Scientist: The starting design is a 66-residue minibinder against a sulfotransferase from Salipiger bermudensis.

Target: MSDKKIFFIGLNKTGTTSLHHLLDASGVSSVHWKIPARPVFLGKTIYRNFSAGLPLLHGMDQFVGYSEFTFTNNEIHLDGTRLFRQLHAEYPTSYFILNTRDKDRWIASRANHFSDTYGMYIDRFKKCLNLPEEAVKDLWAAHYDEHLANVREFFSDKPNFLEFDIETDPPENIASLVAADFNIDPGKWSKRNTGKSLTKRREKKSFDQK

Starting binder: SKKEEKKLLKKFKFYIEIFENFEKRMKKAIKEGDPEKFKAVLRQFELIIRDNQSLLRKFEKLMEEL

Predicted structure:
């Protein structure tokens, strides 16, 4: 049973980098967004595997923690967290964490996100979907509500599940969830990971990368 | 035009790969005479379409330009 995993199935811009850091700093192997060599993007690879009828983590199953299953450029948008039911079917005794934040702040975070490589996140969706900005925000709002409702419904009768508000909940909740199998040190959740500090760190990292 | 079609297909390359994978699995289920496997693959395909509206909109735009 050394194959238990920790899946962060929340939407992007909900602290996935900070959650990855918590696991990594605790000595729990973790992958965030991509394996840098080659690279192997979590979002593209999980959908490629799904379509091929392969295990969802085929070619990337060597880690314990998995976060940021999104891949978004001007031509495609993928969010592998939509496949949480299949992930659970393949890893039924593993841990699932729905990382969340305030909906309005989440929409604002996406709308203000800039990447040197791909430009404004909102513009990528406008181009990809051929829709105006407000229609894109409406789609984001609808996806937010649908995803949270679907995850909550699916896990309502299941163990090893935690809803974690990245802005308000203590990291001890994650450590307690997985304590039977992993030693997560909540002290590795830095003071820069408070609601205010976390927002600044995440916005800065968003400008630099994806 | 043929040139514009080729550019669009390059942009769709990832989605074409996804659809080709499902096509292969549906054909295999038909060849094996396995209707439950065919239905399962079809449901997975429908999930991809539902969740990836960008592909549908790009195909609609291509059809409008033909």
């Amino acid at each position: 049973m050394s194959d238990k995993k920790i899946f962060f199935i929340g939407l992007n811009k909900t602290g996935t980098t900070s959650l990855h850091h918590l696991l990594d700093a605790s000595g729990v192997s973790s992958v965030h967004w991509k394996i840098p060599a080659r690279p192997v993007f979590l979002g593209k690879t999980i959908y490629r595997n799904f379509s091929a009828g392969l295990p969802l983590l085929h070619g990337m199953d060597q880690f314990v923690g998995y976060s940021e299953f999104t891949f978004t450029n001007n031509e495609i948008h993928l969010d592998g967290t939509r496949l949480f039911r299949q992930l659970h079917a393949e890893y039924p005794t593993s841990y699932f964490i729905l990382n969340t934040r305030d909906k309005d702040r989440w929409i604002a975070s996406r709308a203000n996100h800039f990447s040197d490589t791909y430009g404004m996140y909102i513009d990528r969706f406008k181009k990809c979907l051929n829709l105006p900005e407000e229609a894109v925000k409406d789609l984001w709002a609808a996806h937010y509500d649908e995803h949270l409702a679907n995850v909550r419904e699916f896990f309502s009768d299941k163990p090893n599940f935690l809803e974690f508000d990245i802005e308000t909940d203590p990291p001890e909740n994650i450590a307690s969830l997985v304590a039977a199998d992993f030693n997560i040190d909540p002290g590795k959740w830095s003071k820069r990971n408070t609601g205010k500090s976390l927002t600044k760190r995440r916005e800065k990292k968003s400008f630099d990368q994806k | 035009s043929k040139k514009e079609e080729k550019k669009l297909l390059k942009k769709f390359k990832f989605y074409i790969e996804i659809f080709e994978n499902f096509e292969k699995r549906m054909k295999k289920a038909i060849k094996e005479g396995d209707p439950e496997k065919f239905k399962a693959v079809l449901r997975q395909f429908e999930l991809i379409i539902r969740d990836n509206q960008s592909l549908l909109r790009k195909f609609e735009k291509l059809m409008e330009e033909l």

How does it sit?

Colleague: Its first helix lies against target Arg48, Phe50, Ser51, Ile76 and Leu78, its second meets target Tyr47, Phe50 and Arg82, and its third reaches target Leu129. All structures and outcomes here are computed, with no experiment behind them.

Scientist: What about changing binder tyrosine 15 to leucine, isoleucine 18 to leucine and arginine 57 to isoleucine?

Colleague: Tyr15 touches target Ile76 and Leu78, Ile18 meets target Arg48 and Ser51, and Arg57 hydrogen-bonds to target Leu129's backbone. Predicted affinity is higher, so this mutant becomes the baseline. Binder Arg50 gains a salt bridge to target Glu146, and binder Asp51 and Asn52 reach target His77. The benefit may be indirect, and no single substitution can take credit.

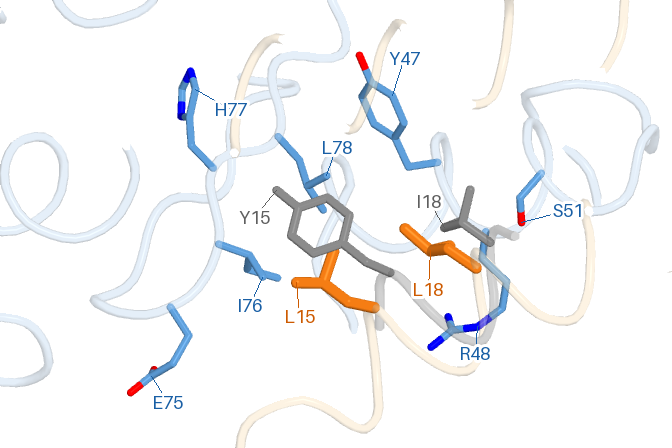
Isoleucine 18 to leucine and tyrosine 15 to leucine, old side chains gray and new orange, with target Arg48, Ser51 and Ile76 in blue. In every panel, a dashed line is a polar contact in that particular model; the discussion ignores those that don't recur across predictions.

Scientist: And leucine 18 to methionine with isoleucine 57 to threonine?

Colleague: Leu18 rests against target Arg48 and Ser51, while Ile57 grazes target Asn130. Predicted affinity is essentially unchanged, and the baseline stays. Met18 trades target Arg48 for Tyr47, suggesting either hydrophobic side chain fits.

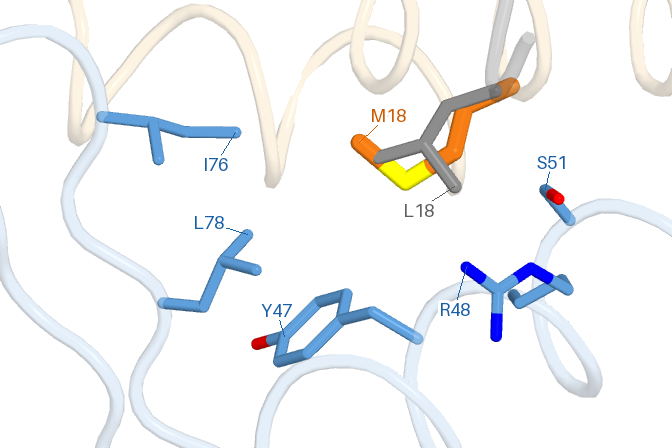
Leucine 18 to methionine beside target Tyr47, Arg48 and Ser51.

Scientist: Leucine 15 to methionine, phenylalanine 22 to serine and arginine 25 to asparagine?

Colleague: Leu15 touches target Ile76. Phe22 covers target Phe50 and Ser51, whose backbones hydrogen-bond with Arg25. This mutant has lower predicted affinity. Met15 keeps its contact, but Ser22 hardly reaches the target and Asn25 loses the Ser51 bond. The shorter side chains probably leave this patch undercovered.

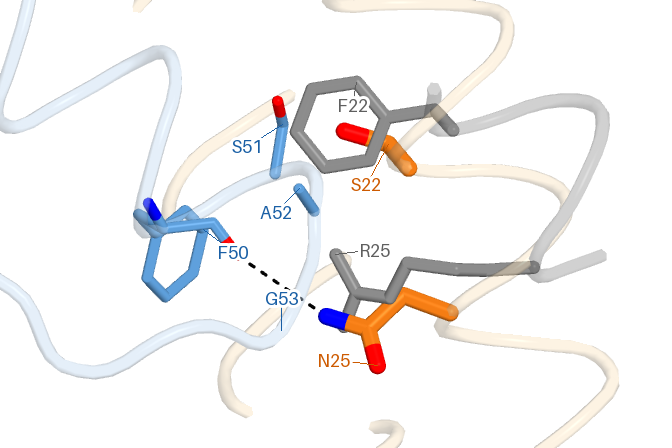
Arginine 25 to asparagine and phenylalanine 22 to serine near target Phe50 and Ser51.

Scientist: Phenylalanine 22 to leucine, aspartate 51 to glutamate and serine 54 to phenylalanine?

Colleague: Phe22 covers that same patch, Asp51 touches target His77 and pairs with target Arg82, and Ser54 hydrogen-bonds to the target backbone at Lys127 and Cys128. Predicted affinity comes out lower. Glu51 retains the salt bridge, but Leu22 misses target Phe50, and Phe54's new packing may not repay the lost hydrogen bonds.

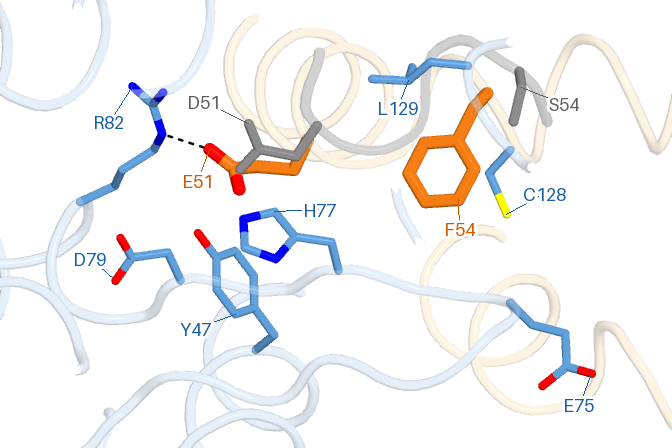
Serine 54 to phenylalanine and aspartate 51 to glutamate near target His77, Arg82 and Cys128.

Scientist: Phenylalanine 12 to lysine and leucine 47 to phenylalanine?

Colleague: Phe12 has no lasting target contact, and Leu47, in the second helix, touches target Phe50 and Arg82. Predicted affinity is higher, making this the baseline. Lys12 brushes target Glu75, and Phe47 lies against target Arg82. An aromatic ring can suit arginine's flat, charged end, though either substitution could be responsible.

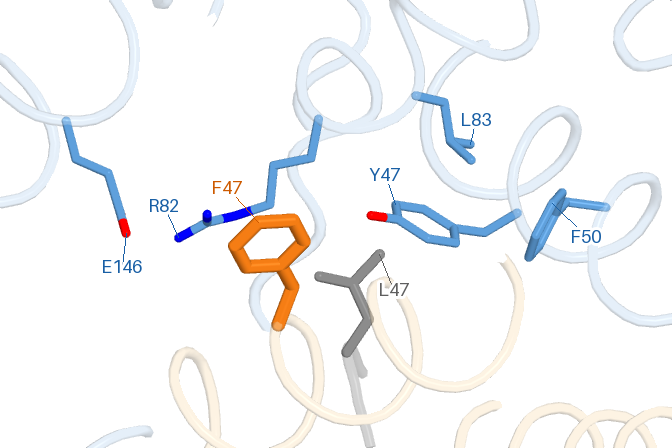
Leucine 47 to phenylalanine beside target Phe50 and Arg82.

Scientist: What about glutamate 5 to leucine and leucine 42 to lysine?

Colleague: Neither original residue steadily touches the target. Predicted affinity holds about level, so the baseline stays. The replacements also lack steady contacts, which probably explains it.

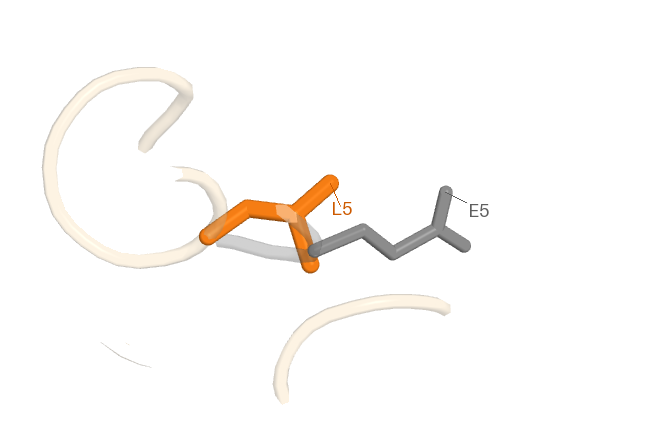
Glutamate 5 to leucine, with the old binder overlaid on the new pose and no target residue nearby.

Scientist: Arginine 25 to lysine, isoleucine 48 to valine and glutamine 53 to aspartate?

Colleague: Arg25 bonds to target Phe50's backbone, Ile48 touches target Tyr47, and Gln53 shares a backbone hydrogen bond with target Cys128. Predicted affinity is far lower. The first two contacts survive, but the third goes, as do hydrogen bonds from binder Gln44 to target Tyr47 and binder Ser54 to target Lys127. That weakened polar network may explain the drop.

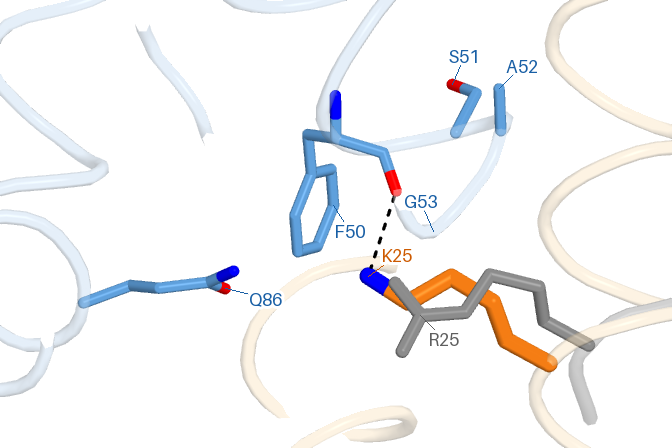
Arginine 25 to lysine near target Phe50, Ser51 and Gly53.

Scientist: Isoleucine 30 to valine with isoleucine 49 to alanine?

Colleague: Both isoleucines lack steady target contacts. Predicted affinity is lower. The replacements make none either, so direct contacts don't explain it. Smaller side chains might loosen the binder's own packing.

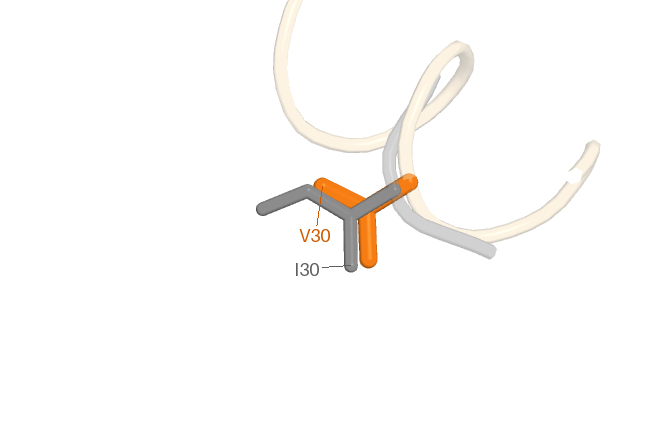
Isoleucine 30 to valine, with the old binder overlaid on the new pose and no target residue nearby.

Scientist: And isoleucine 16 to arginine with isoleucine 48 to valine?

Colleague: Ile16 has no stable target partner, while Ile48 meets target Tyr47. The result is lower predicted affinity. Val48 still touches that tyrosine, but binder Gln44 loses its hydrogen bond to it, as in the earlier Val48 mutant. Isoleucine may support that arrangement, although valine's effect isn't isolated.

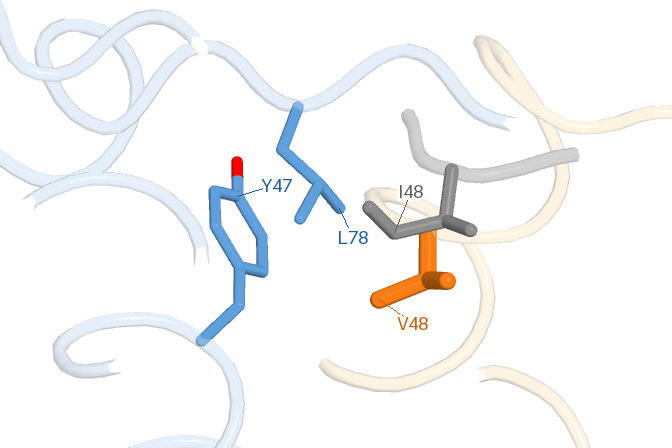
Isoleucine 48 to valine beside target Tyr47 and Leu78.

Scientist: Arginine 25 to histidine, valine 41 to serine and phenylalanine 47 to glutamine?

Colleague: Arg25 and Val41 both engage target Phe50, and Phe47 leans on target Arg82. Predicted affinity ends up lower. Gln47 keeps its partner, but His25 loses the backbone bond and Ser41 only skims target Phe50, plausibly loosening the hold around that ring.

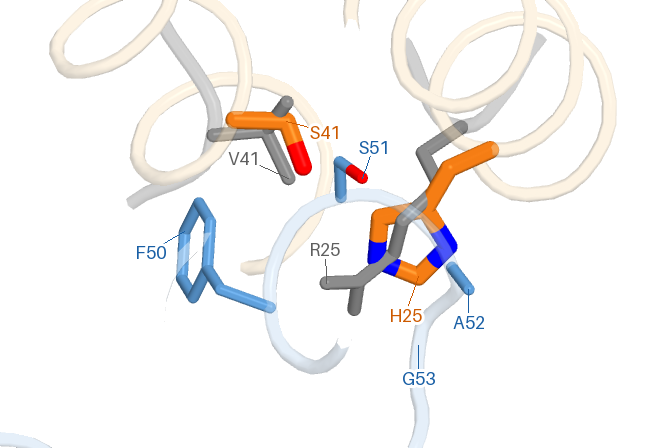
Arginine 25 to histidine and valine 41 to serine near target Phe50 and Gly53.

Scientist: Glutamate 5 to leucine, lysine 37 to glutamine and aspartate 51 to leucine?

Colleague: Only Asp51 has steady partners, target His77 and Arg82. Predicted affinity is much lower. Leu51 merely grazes target Leu129 and cannot pair with a charge, so the missing salt bridge is the likeliest cause.

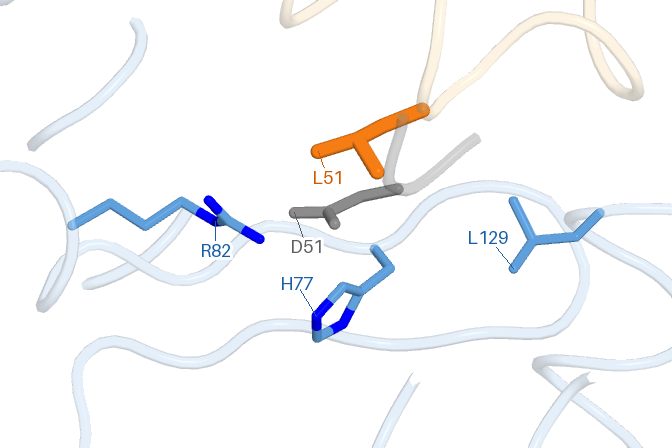
Aspartate 51 to leucine among target His77, Arg82 and Leu129.

Scientist: What of lysine 27 to arginine, aspartate 51 to leucine and glutamine 53 to leucine?

Colleague: Lys27 has no steady target contact, Asp51 holds its salt bridge, and Gln53 meets target Cys128 and Leu129. Predicted affinity is lower. The binder shifts, and Leu51 touches target Arg82 and bonds to it through its own backbone, apparently a poor replacement for charge pairing.

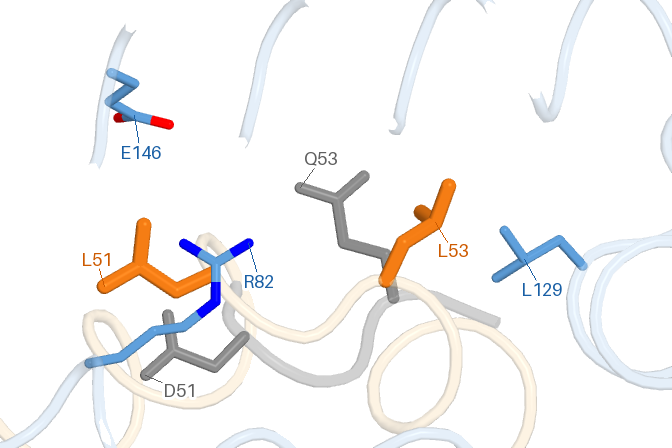
Aspartate 51 to leucine and glutamine 53 to leucine near target Arg82 and Leu129, with the old binder overlaid on the new pose.

Scientist: Glutamate 17 to aspartate, phenylalanine 22 to arginine and aspartate 51 to glutamate?

Colleague: Glu17 and Asp51 form salt bridges with target Arg48 and Arg82 respectively, and Phe22 covers target Phe50. Predicted affinity is far lower. No reliable placement emerges, so new contacts are unknown. Altering both acids' reach while charging a hydrophobic contact may be too disruptive.

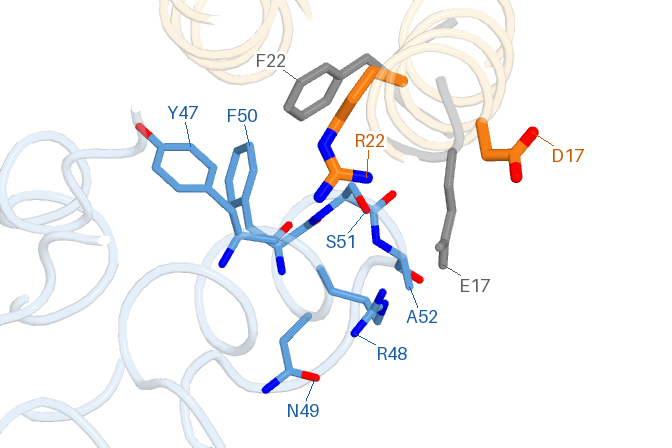
Phenylalanine 22 to arginine and glutamate 17 to aspartate near target Arg48 and Phe50, with the mutant overlaid on the baseline's pose.

Scientist: Glutamate 17 to aspartate, phenylalanine 22 to valine and aspartate 51 to alanine?

Colleague: The same salt bridges and aromatic contact are involved. Again predicted affinity is much lower, and the binder's position is uncertain. Shortening all three side chains probably weakens several anchors together.

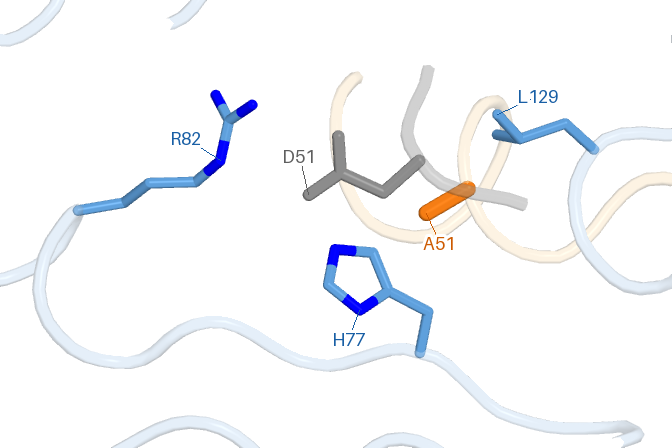
Aspartate 51 to alanine near target His77 and Arg82.

Scientist: Alanine 40 to lysine with aspartate 51 to leucine?

Colleague: Ala40 skims target Phe50, while Asp51 pairs with target Arg82. This mutant's predicted affinity is lower. The binder moves, Lys40 finds no steady partner, and Leu51 contacts target Arg82 without a salt bridge, again suggesting the charge matters.

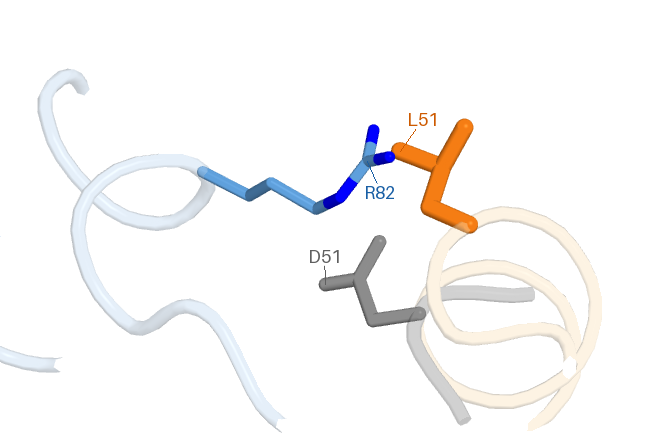
Aspartate 51 to leucine beside target Arg82, with the old binder overlaid on the new pose.

Scientist: And phenylalanine 14 to serine with phenylalanine 47 to glutamate?

Colleague: Phe14 nestles against target Lys44, Arg48 and Leu78, and Phe47 against target Arg82. Predicted affinity is sharply lower. Glu47 gains a salt bridge there, but Ser14 loses contact and binder Glu17 loses its bridge to target Arg48. The added charge pair seemingly cannot offset those losses.

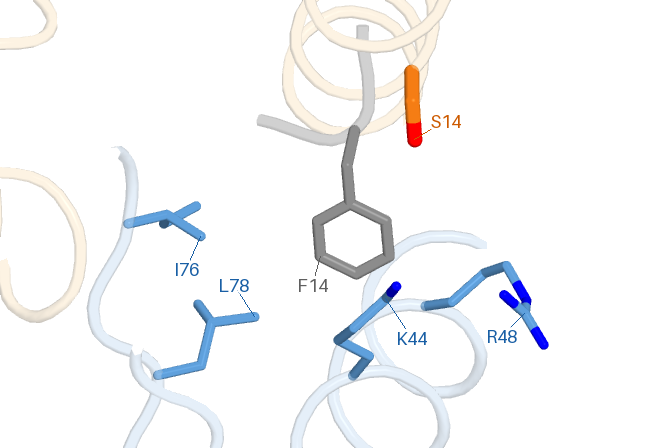
Phenylalanine 14 to serine near target Lys44, Arg48 and Leu78.

Scientist: Phenylalanine 22 to tryptophan and aspartate 51 to tyrosine?

Colleague: Phe22 touches target Phe50 and Ser51, and Asp51 target His77 and Arg82. Predicted affinity is lower by a wide margin. Trp22 loses target Phe50, and Tyr51 meets target His77 and Leu129 without a salt bridge. Extra bulk appears not to replace either interaction.

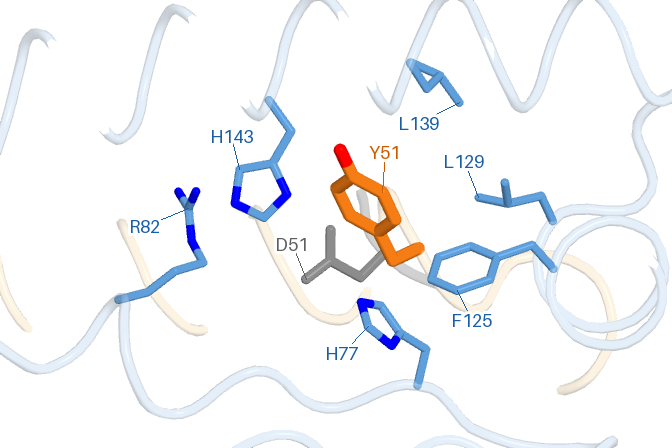
Aspartate 51 to tyrosine among target His77, Arg82 and Leu129.

Scientist: Asparagine 21 to threonine, arginine 50 to asparagine and serine 54 to valine?

Colleague: Asn21 hydrogen-bonds to target Ser51, Arg50 pairs with target Glu146, and Ser54 bonds to the target backbone. Predicted affinity is far lower. The pose changes, Thr21 touches without hydrogen bonding, and Asn50 and Val54 lack steady contacts. Losing these polar links together is the probable cause.

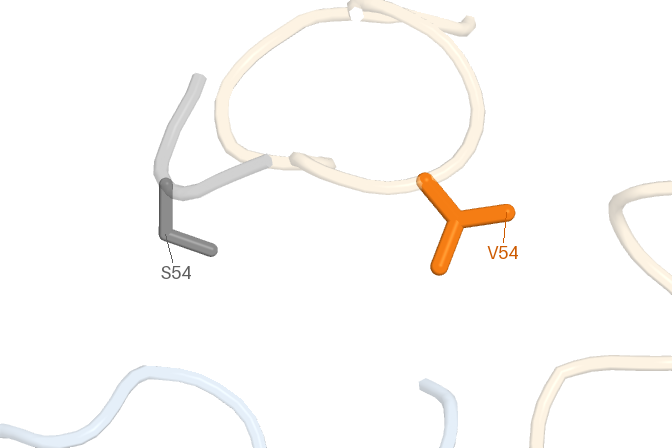
Serine 54 to valine, with the old binder overlaid on the new pose and no target residue nearby.

Scientist: Which design comes out best?

Colleague: The baseline carrying Lys12, Leu15, Leu18, Phe47 and Ile57. Its modelled interface is confident, and its predicted affinity is far higher than the starting design's.

Its sequence: SKKEEKKLLKKKKFLIELFENFEKRMKKAIKEGDPEKFKAVLRQFEFIIRDNQSLLIKFEKLMEEL

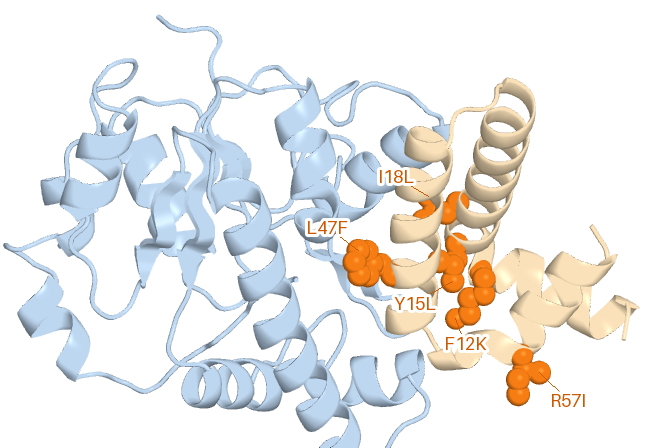
The final complex, target pale blue and binder pale orange, with substituted side chains as orange spheres.

Scientist: So what does this target want?

Colleague: Substitutions come in groups, so individual preferences are inferred. Along the binder's first helix, the predictions favor phenylalanine at 14 and 22, medium hydrophobic residues at 15 and 18, Glu17 facing target Arg48, and hydrogen bonding from Asn21 and Arg25 around target Phe50 and Ser51.

Further along, they favor Gln44 and Ile48 against target Tyr47, aromatic Phe47 and acidic Asp51 against target Arg82, basic Arg50 opposite target Glu146, and Ser54's small hydroxyl against the target backbone. They argue against removing the charge at binder position 51, resizing the rings at 14 and 22, making 54 hydrophobic, or assuming hydrophobic residues outside the interface can be trimmed freely.